Engineer: The site on this antibiotic biosynthesis monooxygenase from Actinomycetes is largely helical, with nonpolar side chains interspersed among histidines and charged residues. A binder has to cover the greasy surface without stranding the polar groups away from water. Ours is a nanobody.

The target sequence is: MKIEKLCAVEQAALTVRPGTQPDFEVAVEKGIDILARADGFRWAHLLHGHEAPDTYVLLVGWDSVEHHTVGFAGSELFVEWRAQIAPFLAGAPTVAHYTPT

The starting nanobody is: EVQLVESGGGLVQPGGSLTLSCAASGSNFSRYLLAWYRQAPGKKRELVAEIFSVGLAYYMDSVKGRFTISRDNAKNSVYLQMNSLRAEDTAVYYCAALLPYNWSPEYAHWGQGTLVTVSS

The predicted pose of the binder on its target:
């Protein structure tokens, strides 16, 4: 995986309901199309957990933390994204942000 | 920090109405997903209604058509209009503020709760 120089990287840890992994992965493809319409979106990569097969990490590159946490999260795009993804989740996501060194 | 204070609870007869209010301090209330939860004696706390920053609202099935959630970002306030109240609506009602991208009740800011009693 090539990490481009960006202002912020979102890490979203996601746990899905057992047995929904293939459908969830398709839903994330559609969810990334929603993210791609957001201002400041750069890229997204979905990683499947090796040790716990019902877990995933979605990595998203943003121009800034605020493009995610204020812009996208406060938009109608976020409502669309949540509707696309949340039906597959076993619990709420855990989100953190990082800056490439 | 965000602090939430509920008000408007009380004793009401079946079929009556109440308006719950929740005032927030600590700025940036407009960015939050706002919600009302309730907890009846001996039951788990449950989501009643939620409203996104863009104003879209969702309700649990049992209150749909009877309750209305609204927000006033200029006043840092969220409201729950409760109509056609039933005995089953008796509970402590809690205001919650959640970051939209991390909507777990575990990470929510909570008010102290306001008691609603629906009784003859």
């Amino acid at each position: 995986m090539k990490i481009e120089k960006l202002c912020a990287v979102e890490q979203a840890a996601l746990t899905v309901r057992p047995g929904t992994q293939p459908d969830f992965e398709v839903a994330v493809e559609k969810g990334i199309d929603i993210l791609a319409r957001a201002d400041g979106f750069r890229w997204a990569h979905l990683l499947h957990g090796h040790e716990a097969p019902d877990t995933y990490v979605l990595l998203v590159g943003w121009d800034s933390v605020e493009h995610h946490t204020v812009g996208f999260a406060g938009s109608e795009l976020f409502v669309e994204w949540r509707a696309q993804i949340a039906p597959f989740l076993a619990g709420a996501p855990t989100v953190a942000h990082y800056t490439p060194t | 920090e965000v602090q939430l204070v509920e008000s408007g609870g009380g004793l009401v007869q079946p079929g009556g109405s109440l308006t719950l209010s929740c005032a927030a301090s600590g700025s940036n209330f407009s960015r939050y997903l706002l919600a009302w939860y309730r907890q009846a004696p001996g039951k788990k706390r449950e989501l009643v209604a939620e409203i996104f920053s863009v104003g879209l609202a969702y309700y649990m099935d049992s209150v749909k058509g009877r309750f209305t959630i609204s927000r006033d970002n200029a006043k840092n306030s969220v409201y729950l209009q409760m109509n056609s109240l039933r005995a089953e609506d008796t509970a402590v009602y809690y205001c919650a503020a959640l970051l939209p991208y991390n909507w777990s009740p575990e990470y929510a800011h909570w008010g102290q709760g306001t008691l609603v009693t629906v009784s003859s």

Analyst: All structures and binding effects here are computed predictions, and none is an experimental measurement. Numbering runs sequentially along each chain, without an antibody scheme.

Engineer: The first trial is p.Val54Pro, in the binder's CDR2 loop. How does it fare?

Analyst: It gives a large predicted loss. Val54 rests against the target's Ser75 and Glu76, whereas the proline variant has no reliably placed complex. Proline restricts the backbone and removes its amide hydrogen, which this point in the loop may not tolerate.

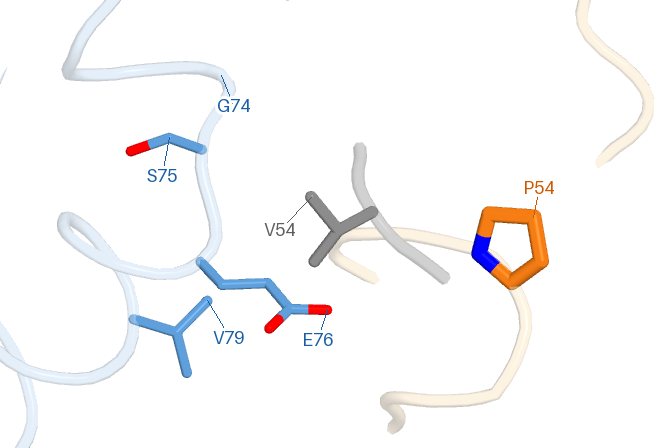
The p.Val54Pro variant laid onto the parent's pose, with the old side chain gray, the new one orange, and target Gly74, Ser75, Glu76 and Val79 blue. In every panel, a dashed line is a polar contact in that particular model; some don't hold up in repeat predictions, and the text doesn't count them.

Engineer: What about p.Asn102Leu, in CDR3?

Analyst: That brings a predicted gain, and the variant becomes the parent, the design that subsequent replacements build on. Asn102 grazes target Pro93 and Val95; leucine grazes only Pro93, and binder Trp103 loses its contact with target Phe78. The contacts don't explain the gain, though leucine may suit these nonpolar surroundings better than an amide.

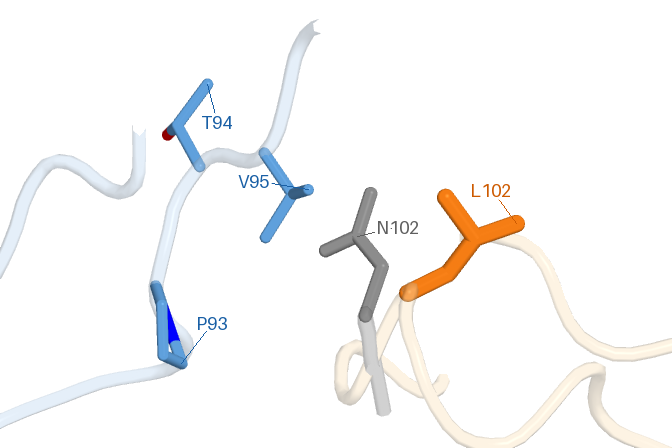
The p.Asn102Leu replacement with target Pro93, Thr94 and Val95.

Engineer: And p.Leu102Val at the same position?

Analyst: A large loss is predicted. Leucine only brushes target Pro93, yet with valine no dependable binding arrangement emerges. Valine branches at the beta carbon, right beside the backbone, so it may disturb the shape of CDR3.

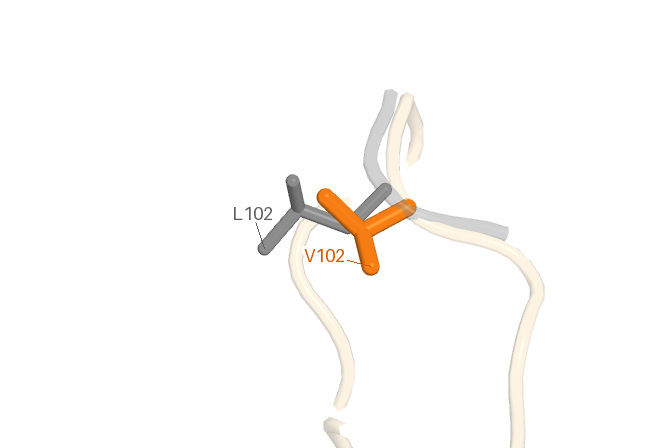
The p.Leu102Val replacement, with no target residue close enough to draw.

Engineer: Next door in CDR3, what does p.Tyr101Arg do?

Analyst: It causes a large predicted loss. Tyr101 lies against the target's helical His68, Thr69 and Ala73 and reaches His97 on a strand. With arginine the binder's placement is uncertain. A flexible, charged chain is probably a poor substitute for a flat ring across that surface.

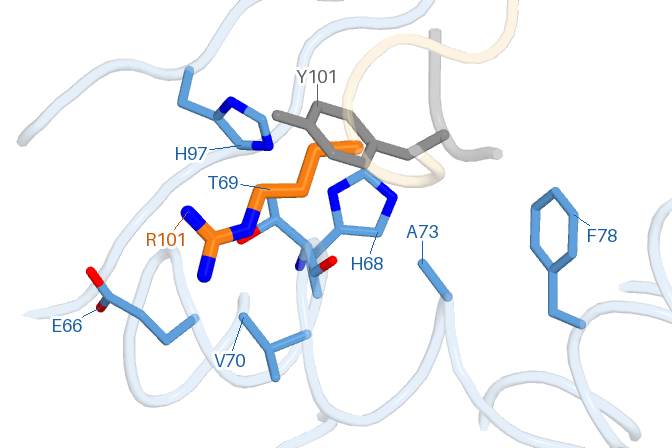
The p.Tyr101Arg variant laid onto the parent's pose, with target Glu66, His68, Thr69, Val70, Ala73, Phe78 and His97.

Engineer: How does p.Trp103Ile, also in CDR3, compare with the parent?

Analyst: The predicted loss is large. Trp103 spans target Trp81, Arg82 and Ala86 on a helix and the loop residues Leu89 and Pro93. The isoleucine variant yields no convincing complex, suggesting that hydrophobic character alone cannot replace the broad indole ring.

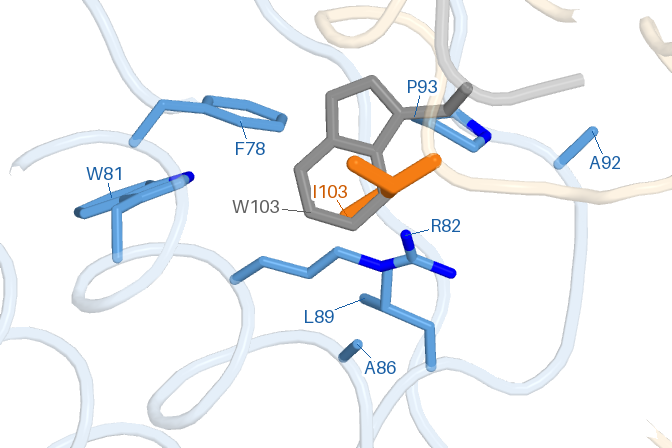
The p.Trp103Ile replacement with target Phe78, Trp81, Arg82, Ala86, Leu89, Ala92 and Pro93.

Engineer: What happens in CDR1 with p.Leu33Asp?

Analyst: A large predicted loss follows. Leu33 makes glancing contact with target Arg82, and the aspartate variant cannot be placed reliably. An acid near arginine might look attractive, but binder Glu50 already forms a salt bridge with Arg82. Another carboxylate may repel Glu50 or be costly to remove from water.

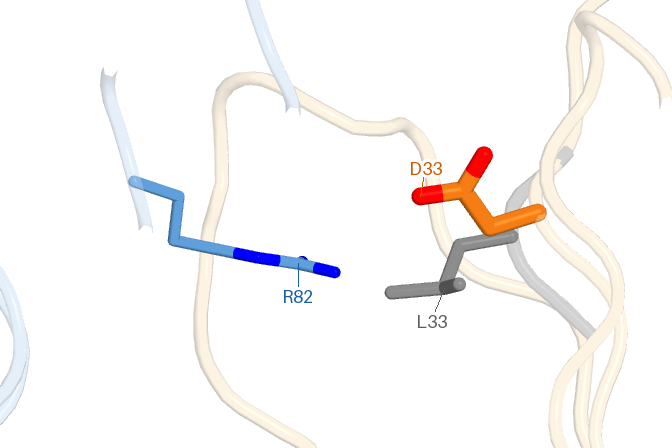
The p.Leu33Asp replacement with target Arg82.

Engineer: And the same acid in CDR3, p.Pro100Asp?

Analyst: This too is a large predicted loss. Pro100 sits against target Ala73 and Phe78; with aspartate, the docking is unresolved. The replacement likely puts charge against a nonpolar patch while also loosening the loop.

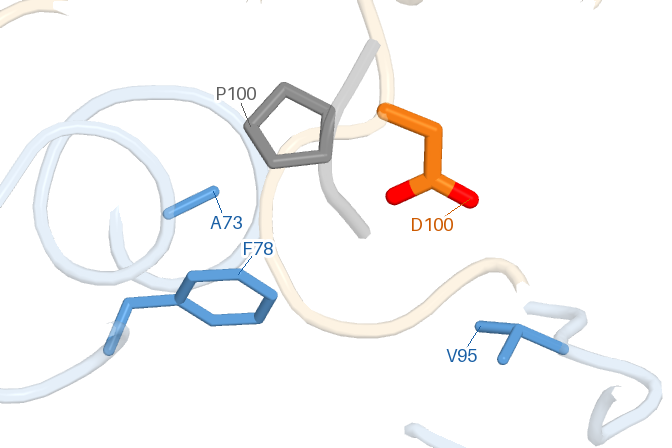
The p.Pro100Asp variant laid onto the parent's pose, with target Ala73, Phe78 and Val95.

Engineer: What comes of exchanging aromatics with p.Trp103Tyr?

Analyst: It produces a large predicted loss. Tryptophan's contacts, from target Trp81 across to Pro93, give way to an uncertain complex. Tyrosine's smaller ring and terminal hydroxyl apparently cannot reproduce the indole's fit.

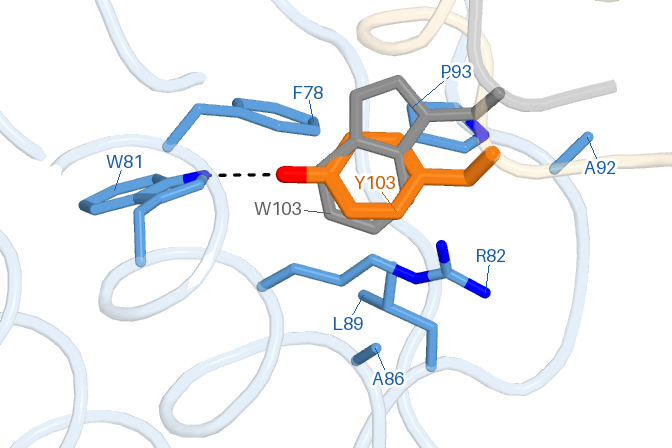
The p.Trp103Tyr replacement with target Phe78, Trp81, Arg82, Ala86, Leu89, Ala92 and Pro93.

Engineer: How about p.Tyr101His?

Analyst: The prediction is again a large loss. Tyrosine links the target's His68, Thr69 and Ala73 with His97, while histidine supports no trustworthy arrangement. Its ring may be too short and polar to cover that stretch.

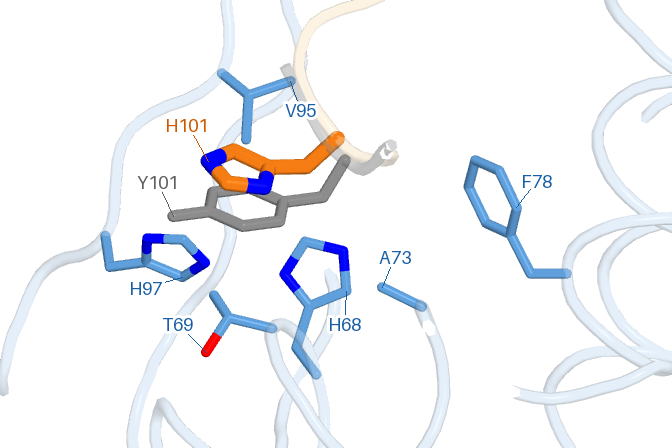
The p.Tyr101His variant laid onto the parent's pose, with target His68, Thr69, Ala73, Phe78, Val95 and His97.

Engineer: Back in CDR2, what is the effect of p.Phe52Asn?

Analyst: It shows a large predicted loss. Phe52 presses against Phe78, Val79 and Arg82 on a target helix, and the asparagine variant has no well-defined binding mode. A small amide presumably cannot cover those nonpolar groups and the arginine's stem as a phenyl ring does.

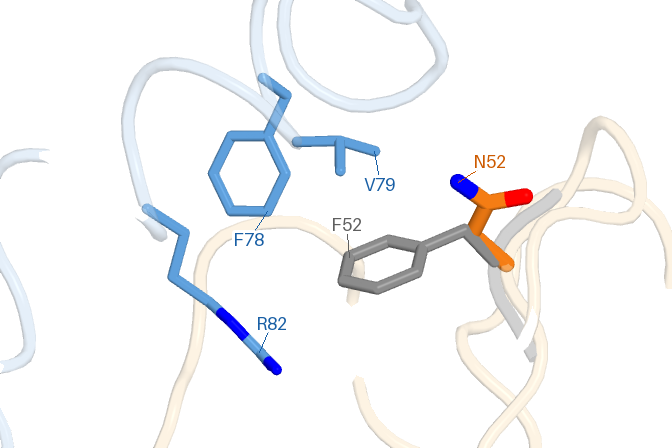
The p.Phe52Asn variant laid onto the parent's pose, with target Phe78, Val79 and Arg82.

Engineer: What does the isomer swap p.Leu102Ile give?

Analyst: A predicted loss, though milder than with valine. Leucine's light touch on target Pro93 disappears, isoleucine makes no consistent contact, and binder Tyr101 loses target His97. That fits the idea that beta branching shifts the loop and its neighboring side chains.

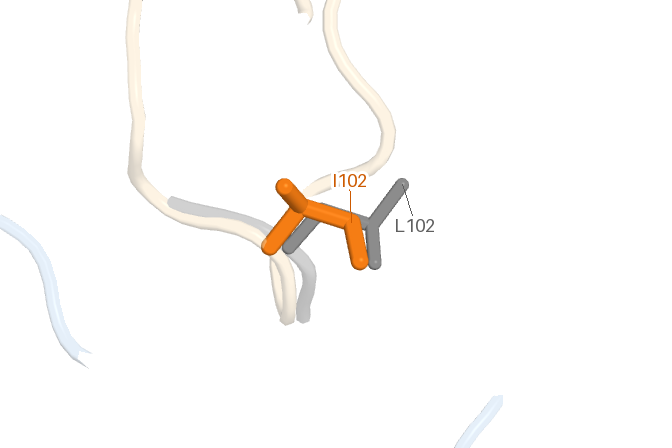
The p.Leu102Ile replacement, with no target residue near enough to show.

Engineer: And p.Trp103Ala?

Analyst: It comes out as a predicted loss. Tryptophan's broad packing shrinks to a faint contact with target Ala92, and binder Ser53 loses its hydrogen bond to the backbone of target Gly74. Alanine nevertheless costs less than isoleucine or tyrosine. Perhaps a gap is easier to accommodate than ill-fitting bulk, but the contacts don't settle that.

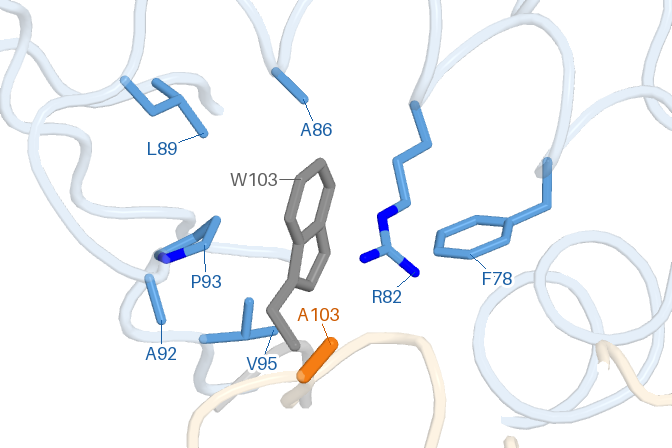
The p.Trp103Ala replacement with target Phe78, Arg82, Ala86, Leu89, Ala92, Pro93 and Val95.

Engineer: Where does p.Tyr101Gln land?

Analyst: At a large predicted loss. Tyrosine's seat against target His68, Thr69, Ala73 and His97 gives way to an ill-defined complex. Glutamine is neutral, so charge alone cannot explain the results here. The large aromatic face seems to be what arginine, histidine and glutamine all lack.

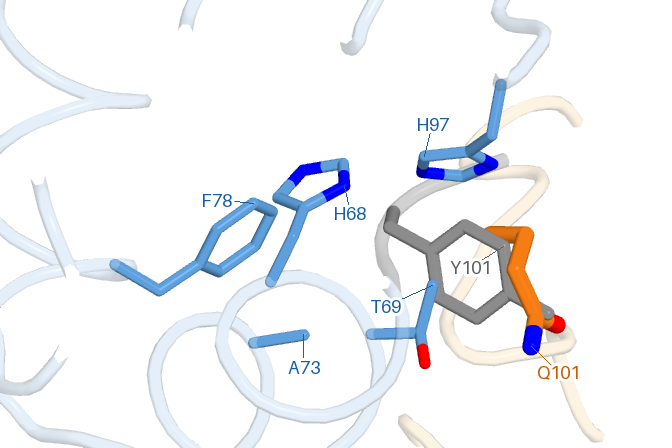
The p.Tyr101Gln variant laid onto the parent's pose, with target His68, Thr69, Ala73, Phe78 and His97.

Engineer: What does p.Leu56Thr do in CDR2?

Analyst: It yields a predicted gain and joins Leu102 in the new parent. Both leucine and threonine lean on target Val79, so the contacts offer no clear reason. A smaller side chain may simply fit more easily there.

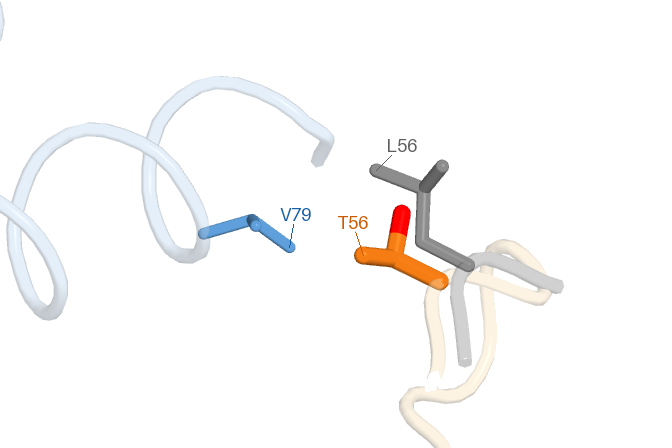
The p.Leu56Thr replacement with target Val79.

Engineer: On that parent, how does p.Leu102Thr fare?

Analyst: It suffers a large predicted loss. Threonine skims target Pro93 just as leucine does, but binder Tyr101 loses target His97 while binder Trp103 regains target Phe78. Like valine and isoleucine, threonine is beta-branched, which again suggests an effect on loop shape.

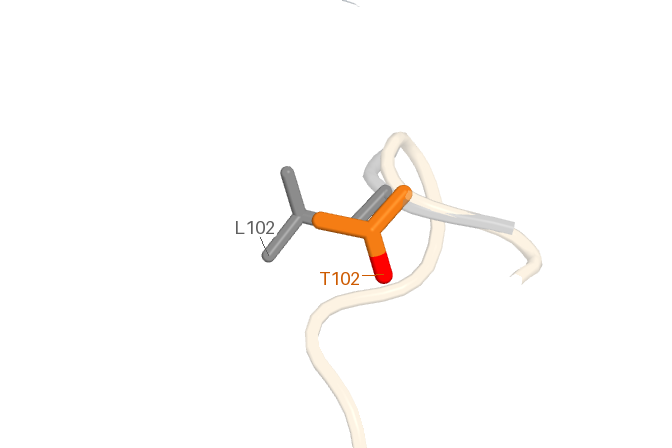
The p.Leu102Thr replacement, with no target residue within drawing range.

Engineer: And p.Thr56Ala?

Analyst: Predicted binding is essentially unchanged, so the parent keeps Thr56. Alanine still meets target Val79. Threonine's hydroxyl therefore seems dispensable, and small size is the likelier advantage over leucine.

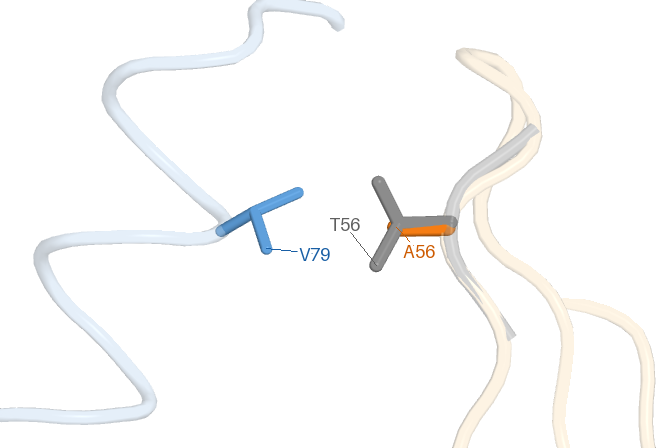
The p.Thr56Ala replacement with target Val79.

Engineer: What about p.Ser53Pro, also in CDR2?

Analyst: A gain is predicted, and the replacement is carried forward. Serine's hydrogen bond to the backbone of target Gly74 is exchanged for a proline ring resting on that glycine. Proline may hold the loop in a suitable shape while covering exposed backbone. Its opposite effect at binder position 54 suggests how local such preferences are.

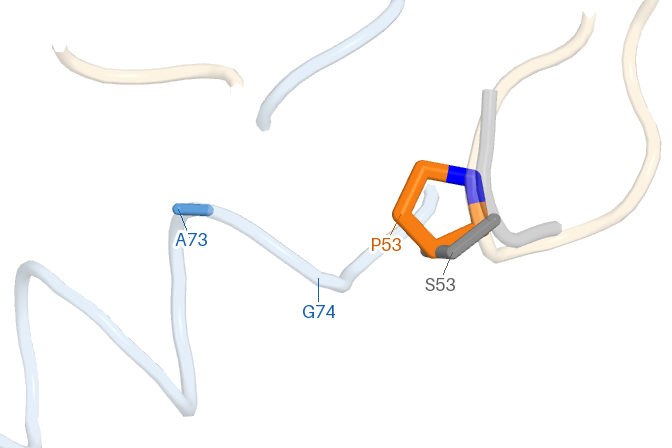
The p.Ser53Pro replacement with target Ala73 and Gly74.

Engineer: Which design is best overall?

Analyst: The one carrying p.Ser53Pro + p.Leu56Thr + p.Asn102Leu. It shows a large predicted gain over the start, and its interface is modelled with confidence.

Its sequence is: EVQLVESGGGLVQPGGSLTLSCAASGSNFSRYLLAWYRQAPGKKRELVAEIFPVGTAYYMDSVKGRFTISRDNAKNSVYLQMNSLRAEDTAVYYCAALLPYLWSPEYAHWGQGTLVTVSS

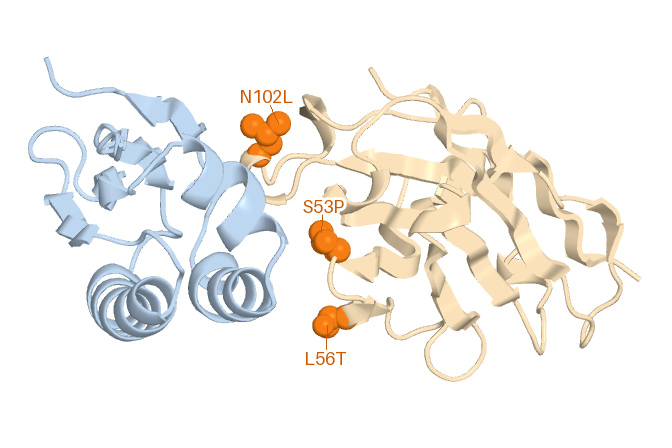
The whole final complex, with the target pale blue, the binder pale orange, and side chains that differ from the start as orange spheres.

Engineer: So what does this target want from a binder?

Analyst: The predictions favor an interface carried by well-fitted rings. Binder Tyr101 covers target His68, Thr69, Ala73 and His97, while binder Trp103 covers target Trp81, Arg82, Ile85, Ala86, Leu89 and Pro93. The binder's Phe52 and Pro100 supply nonpolar surface around target Phe78. In support, the binder does best with proline at 53, valine at 54, a small residue at 56 and leucine at 102.

The model also retains binder Glu50's salt bridge to target Arg82 and places binder Arg31 and Tyr58 against target Val70 and Val79, respectively, although no trial tests those positions.

On the binder, the predictions argue against aspartate at 33 or 100, proline at 54 and beta branching at 102. They also disfavor trading the aromatics at 52, 101 and 103 for smaller or more polar side chains, even when the substitute is another ring.